# Fitting a minibinder to a Neisseria AhpC/TSA family antioxidant

The binder covered a patch of loops and helices on this Neisseria protein, with a tryptophan at its centre, a phenylalanine and a glycine-rich loop to one side, and charged residues around the rim. Every structure and binding outcome here was computed, and nothing was measured.

Target: MMKKLMMLLAAVCAAQVPAADLQDWKSSKPQNFRALPGQVKVVNIWATWCAPCRKEMPAMSAWYQKQDKKKVSLVGVAIDKRESIGQFLQKTPVVYPVWHYSGNDSRAFMKTLGNQFGGVPYTVVYADKCDKRQNIAGEVNAAKLDEAVKAVRMQCKLG

Starting binder, 65 residues: MTLEERLKAALREFAEFVREYGGNVEQAENFRRSYELYERGEIEDEAAEEMMEQMEEMMEAYLAQ

Here is the predicted structure of the unmutated complex.
């Protein structure tokens, strides 16, 4: 009962909970989704051991390079330990920001993003001050990302 | 048990759980494909431990609901 109430409060107050648990993977500096510059925010949850996550990353890098950074932000949030993230990115770099979830309850974190069972890869596309979102369970590609961004722009009346 | 044996057992348990409780069949396949990366030496031992933890957490999340 208290656990469910706390989850509802966390969902309502998402800006208060995740900031301490999100860090730039390399510098460890705290991060916040609201500080992302794009009007539409694409948050991709992944892990270094996740084969479909690894498969989609080159396409996401190429897609991100074509975006107007004032209109679209992409961030990859790894649920792995920092050491694993560093080892992987040394061999397979991406061109978009990568953050580390440094908390101890990734399931609760992923639920705040609509990922009820905690599967990866998972992508949420949204805009601040808009209750419309696009949630994508599983692999993405450029077409799916374009489609989700367009949907959010239309639903949230962005230009 | 070796890490490889533990990972195989975890995969089998997760696959059986999904079949029994109607979980996400795609996610079971994703873990199996990720295990193949471990077999090829493309996943470090620490990351393989994290994979097993994720399978356990997902099963717990389903049962808690």
């Amino acid at each position: 009962m208290m656990k469910k109430l706390m989850m509802l409060l966390a969902a309502v107050c998402a800006a208060q909970v995740p900031a301490a648990d999100l860090q730039d993977w390399k510098s460890s500096k705290p991060q916040n989704f609201r500080a992302l510059p794009g009007q539409v925010k694409v948050v991709n949850i992944w892990a270094t051991w996740c084969a479909p996550c690894r498969k989609e990353m080159p396409a996401m890098s190429a897609w991100y390079q074509k975006q107007d950074k004032k209109k679209v932000s992409l961030v990859g949030v790894a649920i792995d330990k920092r050491e694993s993230i560093g080892q992987f990115l040394q061999k397979t770099p991406v061109v978009y920001p990568v953050w580390h979830y440094s908390g101890n309850d990734s399931r609760a974190f992923m639920k705040t993003l609509g990922n009820q069972f905690g599967g990866v890869p998972y992508t949420v596309v949204y805009a601040d001050k808009c209750d419309k979102r696009q949630n994508i369970a599983g692999e993405v590609n450029a077409a799916k990302l374009d489609e989700a961004v367009k949907a959010v722009r239309m639903q949230c009346k962005l230009g | 048990m070796t890490l490889e044996e533990r990972l195989k057992a975890a995969l089998r348990e997760f696959a059986e759980f999904v079949r029994e409780y109607g979980g996400n069949v795609e996610q079971a396949e994703n873990f199996r494909r990720s295990y193949e990366l471990y077999e090829r030496g493309e996943i470090e031992d620490e990351a393989a431990e994290e994979m097993m933890e994720q399978m356990e957490e997902m099963m717990e999340a389903y049962l808690a609901q």

Each mutant was built on the running best and compared with it.

## The binder's loop and helices around target R54 and W49

The first mutant was E42K. Binder E42, in a loop, had made a salt bridge and a backbone hydrogen bond with target R54. The change was predicted to weaken binding. K42 kept only the hydrogen bond, and placing a positive charge beside the arginine was probably unfavorable.

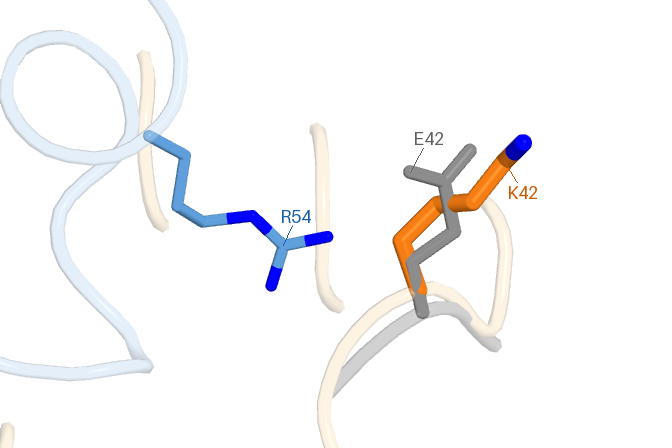
E42K beside target R54, with the old side chain gray, the new one orange and target residues blue. Each close-up shows one of several predicted models, with close polar atoms joined by dashes; some don't hold up in repeat predictions, and the text doesn't count them.

In M51R/Y62K/Q65V, helix 3 residues M51 and Y62 had rested against target W49 and F117, respectively, while Q65 had no lasting contact. This form performed far worse than the running best in the prediction, and no reliable binding position emerged. Forcing a charge against W49 was a plausible cause, though it was not tested alone.

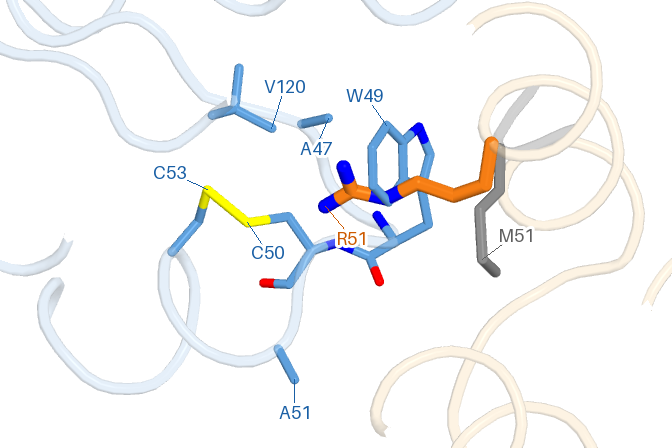
M51R laid onto the earlier design's pose, near target W49, C50, A51 and V120.

E26Q/A47L/E60F changed peripheral contacts: binder E26 had grazed target G138, A47 had grazed T48, W49 and S84, and E60 had grazed R107. With these changes, the target was expected to be held much more weakly. The binder again lacked a dependable placement. Leucine may have been too large for position 47.

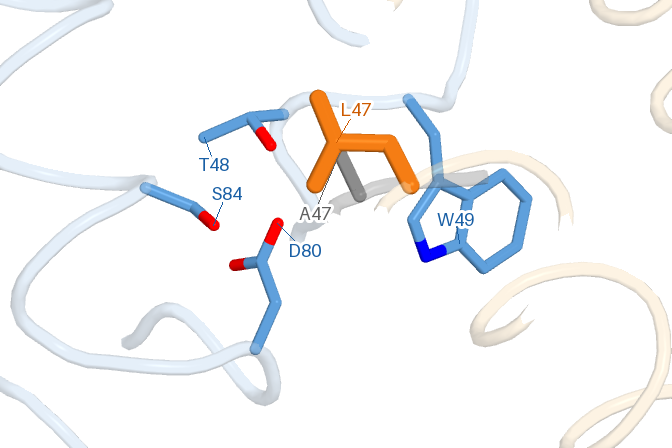
A47L near target T48, W49, D80 and S84.

## Target P52, K55 and the glycine-rich loop

Next came Q27R/E46D. Binder Q27 had brushed target G119 and V120, while E46 lay against K81, near the like-charged E83. The modelled mutant gripped more loosely than the running best. R27 packed against G119 and hydrogen-bonded to the V120 backbone, but D46 left K81, and binder R33 lost its salt bridge to target E139. The losses apparently outweighed the gains.

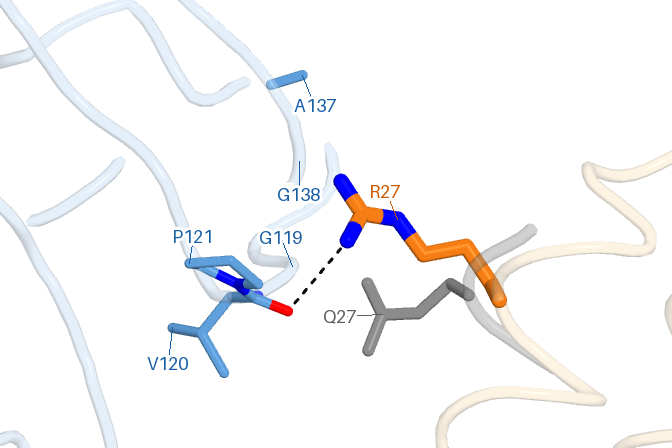
Q27R near target G119, V120 and G138.

N30A changed a helix 2 residue that sat against target P52. Predicted binding improved, and this became the running best. Alanine kept the contact. It favors helices and spares a polar amide from lying against a nonpolar ring, either of which could have helped.

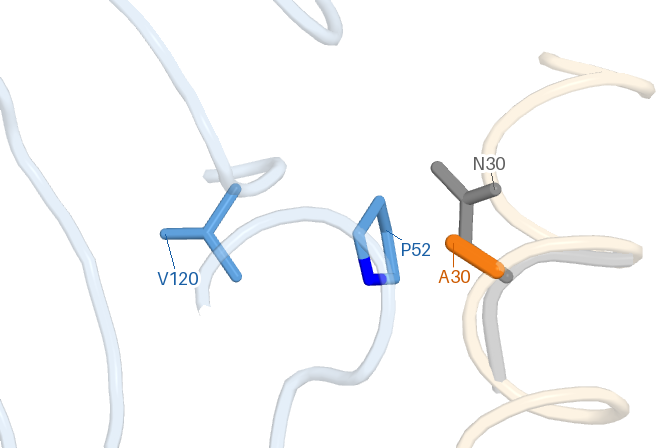
N30A beside target P52 and V120.

In M58Q/E60D/Y62Q, binder M58 had covered target F117, G118 and G119, E60 had paired with R107, and Y62 had contacted F117. Computed affinity fell sharply. Both glutamines still reached F117, and Q58 hydrogen-bonded to the G118 backbone, but D60 lost its salt bridge and binder A61 left F117. New salt bridges elsewhere did not compensate, suggesting that nonpolar cover mattered here.

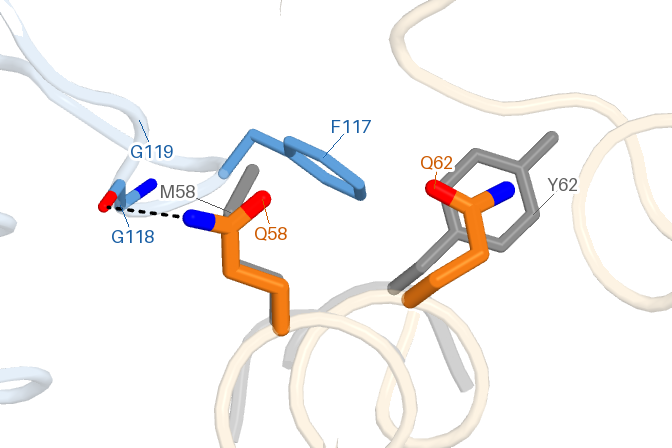
M58Q and Y62Q against target F117, G118 and G119.

R33E/Q54H followed. Binder R33 had touched target P52 and paired with E139, but sat near the positive K55. Q54 had lain against target W49 and hydrogen-bonded to the G118 backbone. The pair was predicted to strengthen binding and was carried forward. E33 turned a likely repulsion into a salt bridge with K55, while H54 kept the glutamine's contacts using a flat ring. Either or both could have contributed.

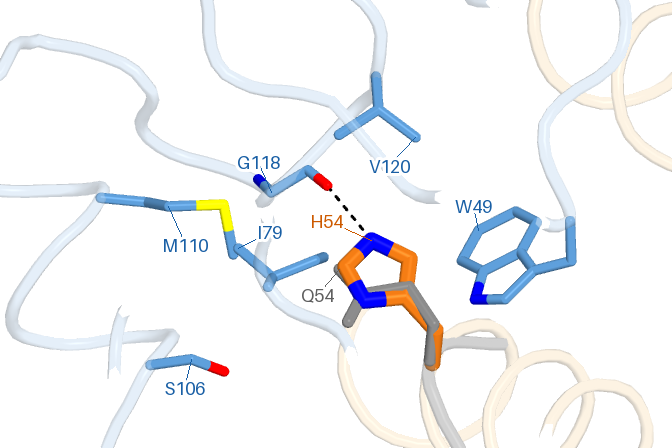
Q54H among target W49, I79, M110 and G118.

## Helix 3 and the charged rim

In A47S/E60D, binder A47 had been sitting against target W49, and E60 only skimmed R107. The mutant was modelled as on a par with the running best and was not kept. Serine, still small, preserved the W49 contact, while D60 gave up an already marginal one.

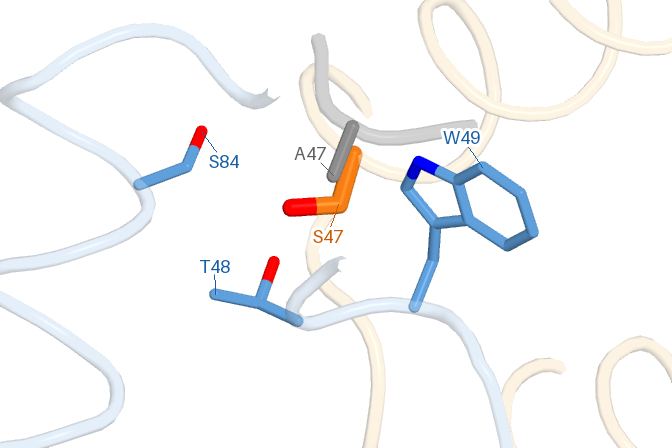
A47S near target T48, W49 and S84.

E33Y/E44D/Y62W altered the binder's salt bridge to target K55, a faint contact with Q87, and the packing against F117, respectively. The prediction had the target held far more weakly. D44 and W62 kept their predecessors' contacts, but Y33 only brushed target A51, making the lost charge pair the leading suspect.

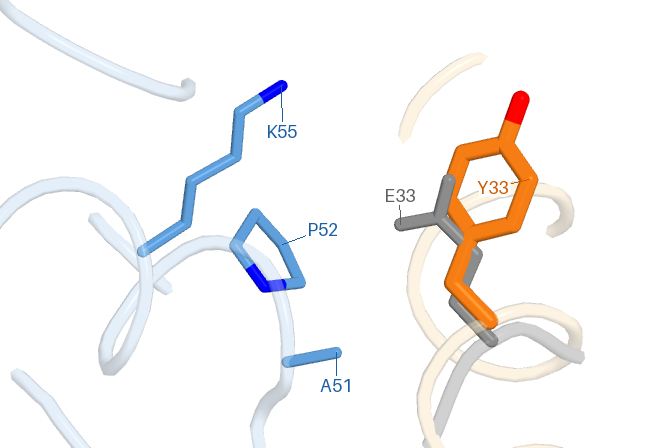
E33Y near target A51, P52 and K55.

E46D was then tried alone. Binder E46 had packed and formed a salt bridge with target K81, close to the negative E83. The expected grip was about as tight as before, and E46 stayed. The shorter aspartate made no lasting contact, so lost attraction and relieved repulsion may have cancelled.

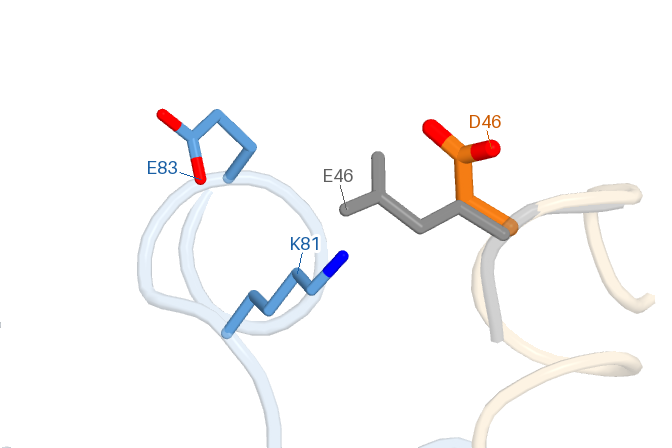
E46D near target K81 and E83.

In E44P/Y62E, binder E44 had grazed target Q87 and Y62 had leaned on F117. Computed binding was essentially unchanged, and neither change was retained. Both contacts persisted. Position 62 apparently did not require a ring, which made Y62K and Y62Q less convincing explanations for the earlier losses.

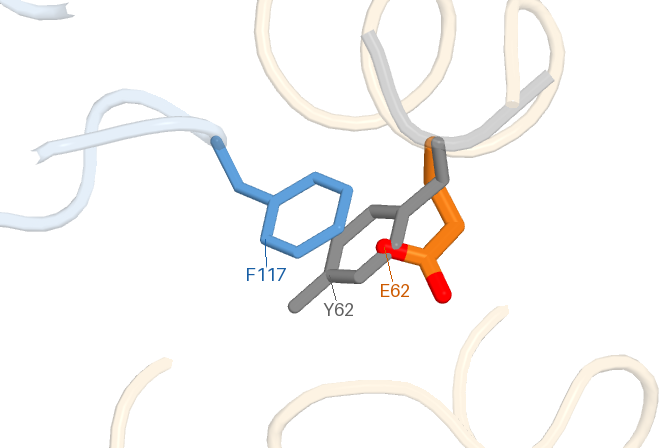
Y62E beside target F117.

## The faces against target A51 and W49

L37M/A47R changed binder L37, which had rested on target A51 and R54, and A47, beside W49. Predicted affinity decreased. M37 kept the leucine's contacts, whereas R47 traded W49 for packing and a hydrogen bond with S84. Binder E42 lost its hydrogen bond to target R54, and E46 and E50 lost contacts with K81, as though the long arginine had disturbed its neighbours.

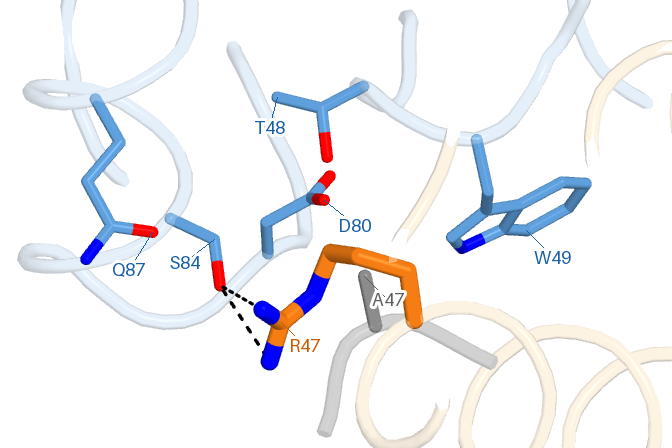
A47R near target W49, D80, S84 and Q87.

L37A/H54N shortened the same leucine and the histidine lying against target W49 and G118. Binding was predicted to weaken greatly. N54 retained the packing and backbone hydrogen bond, but A37 no longer reached the target. That missing nonpolar contact was the more visible explanation, although the smaller side chain at 54 may also have mattered.

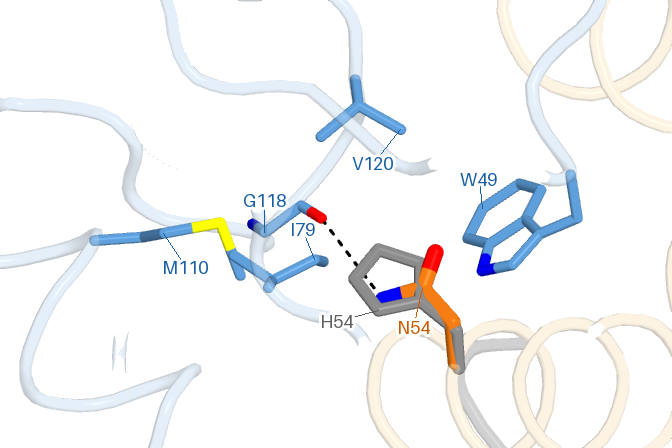
H54N among target W49, I79, M110 and G118.

In A30P/E33L, binder A30 had touched target P52 and E33 had paired with K55. This form fared far worse than the running best in the model. P30 still met P52, but L33 could not make the salt bridge, and binder Q27 lost the contacts it had by then formed with target G119 and V120. Proline may have distorted helix 2, compounding the loss of charge.

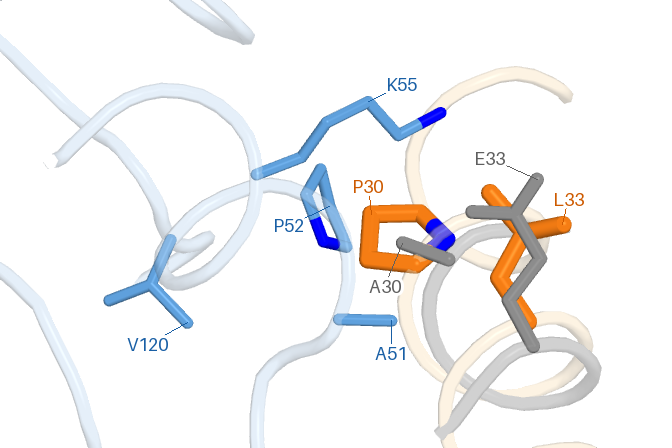
A30P and E33L near target A51, P52, K55 and V120.

## Target F117 and K81

M58F replaced the methionine spanning target F117, G118 and G119. The target was expected to be held equally tightly, so M58 remained. F58 touched F117 and G119 but not G118, and binder E57 gained a backbone hydrogen bond with target R107. Either large nonpolar side chain seemed adequate.

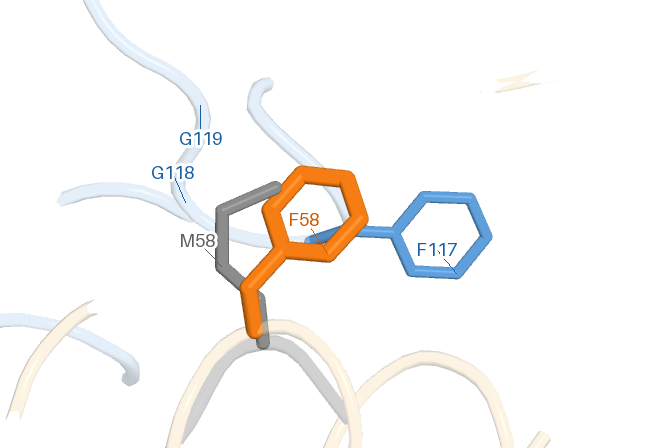
M58F against target F117, G118 and G119.

In N24F/A47G/E50D, binder loop residue N24 had no regular partner, and A47 lay against target W49. E50 had packed against K81 and hydrogen-bonded to its backbone, near the like-charged D80. The modelled grip tightened, and all three changes were carried forward. F24 added aromatic packing against F117, D50 formed a salt bridge with K81 while staying near D80, and G47 only skimmed W49. The new contacts were plausible gains, but none of the changes was isolated.

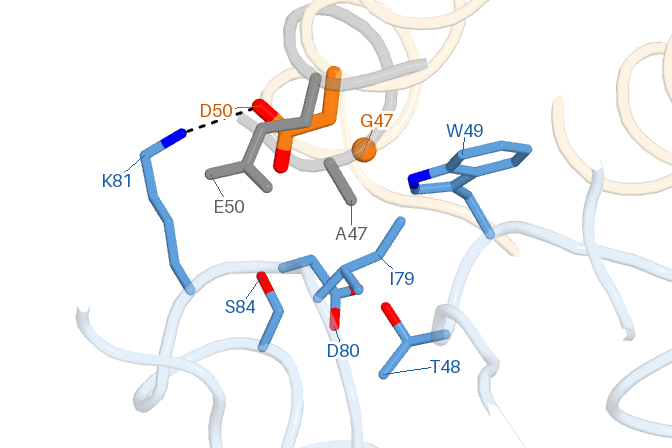
E50D and A47G near target W49, D80, K81 and S84.

In E46D/D50P/M51L, binder E46 had sat near target E83, D50 had paired with K81, and M51 had packed against W49. Predicted binding weakened. D46 took over the K81 salt bridge, and both P50 and L51 touched W49. These contacts did not explain the decline, though a proline within helix 3 could have.

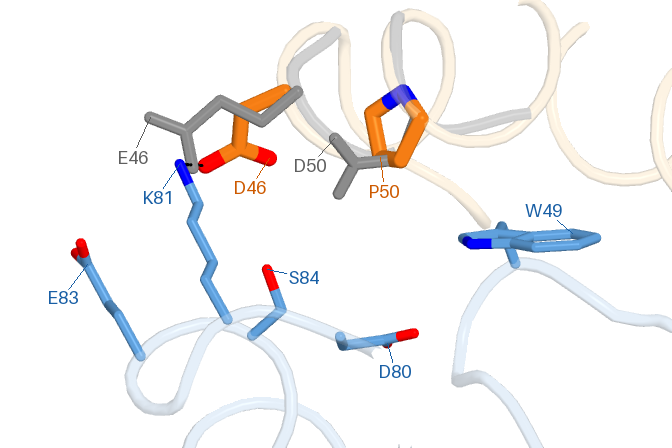
E46D and D50P near target W49, D80, K81 and E83.

## What this surface favors

The overall best carried N24F/N30A/R33E/A47G/E50D/Q54H. It was predicted to bind far better than the starting design, with a confidently modelled interface.

Final binder: MTLEERLKAALREFAEFVREYGGFVEQAEAFRESYELYERGEIEDEGAEDMMEHMEEMMEAYLAQ

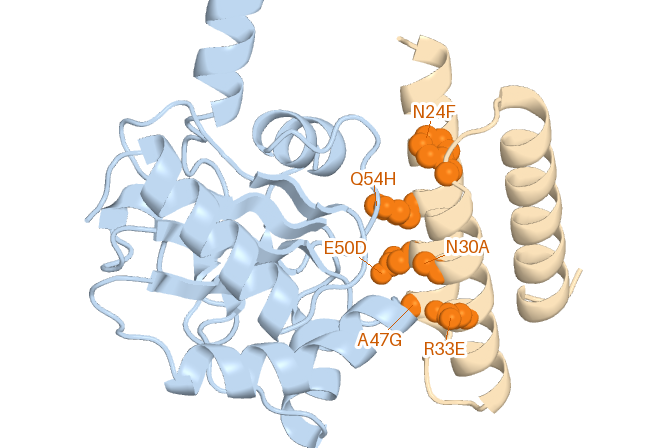
The final complex, with the target pale blue, the binder pale orange and side chains that differ from the start as orange spheres.

The predictions favored surrounding target W49 with largely nonpolar packing from binder F31, I43, M51 and H54. Binder S34 and H54 supplied hydrogen bonds to the target backbone, as did Q27. Target F117 was covered by binder F24, M58, A61, Y62 and Q65, with methionine or phenylalanine suiting 58 and some latitude at 62. Alanine suited binder position 30 against target P52, and a leucine-sized side chain suited 37 against A51 and R54.

At the rim, the models favored acidic residues at binder positions 33, 42 and 50, facing target K55, R54 and K81, while 44, 46 and 60 tolerated some change. They argued against lysine at 42 and, less firmly because those changes came in groups, against arginine at 51, bulk at 47, alanine at 37, losing the acid at 33, and proline within either contacting helix.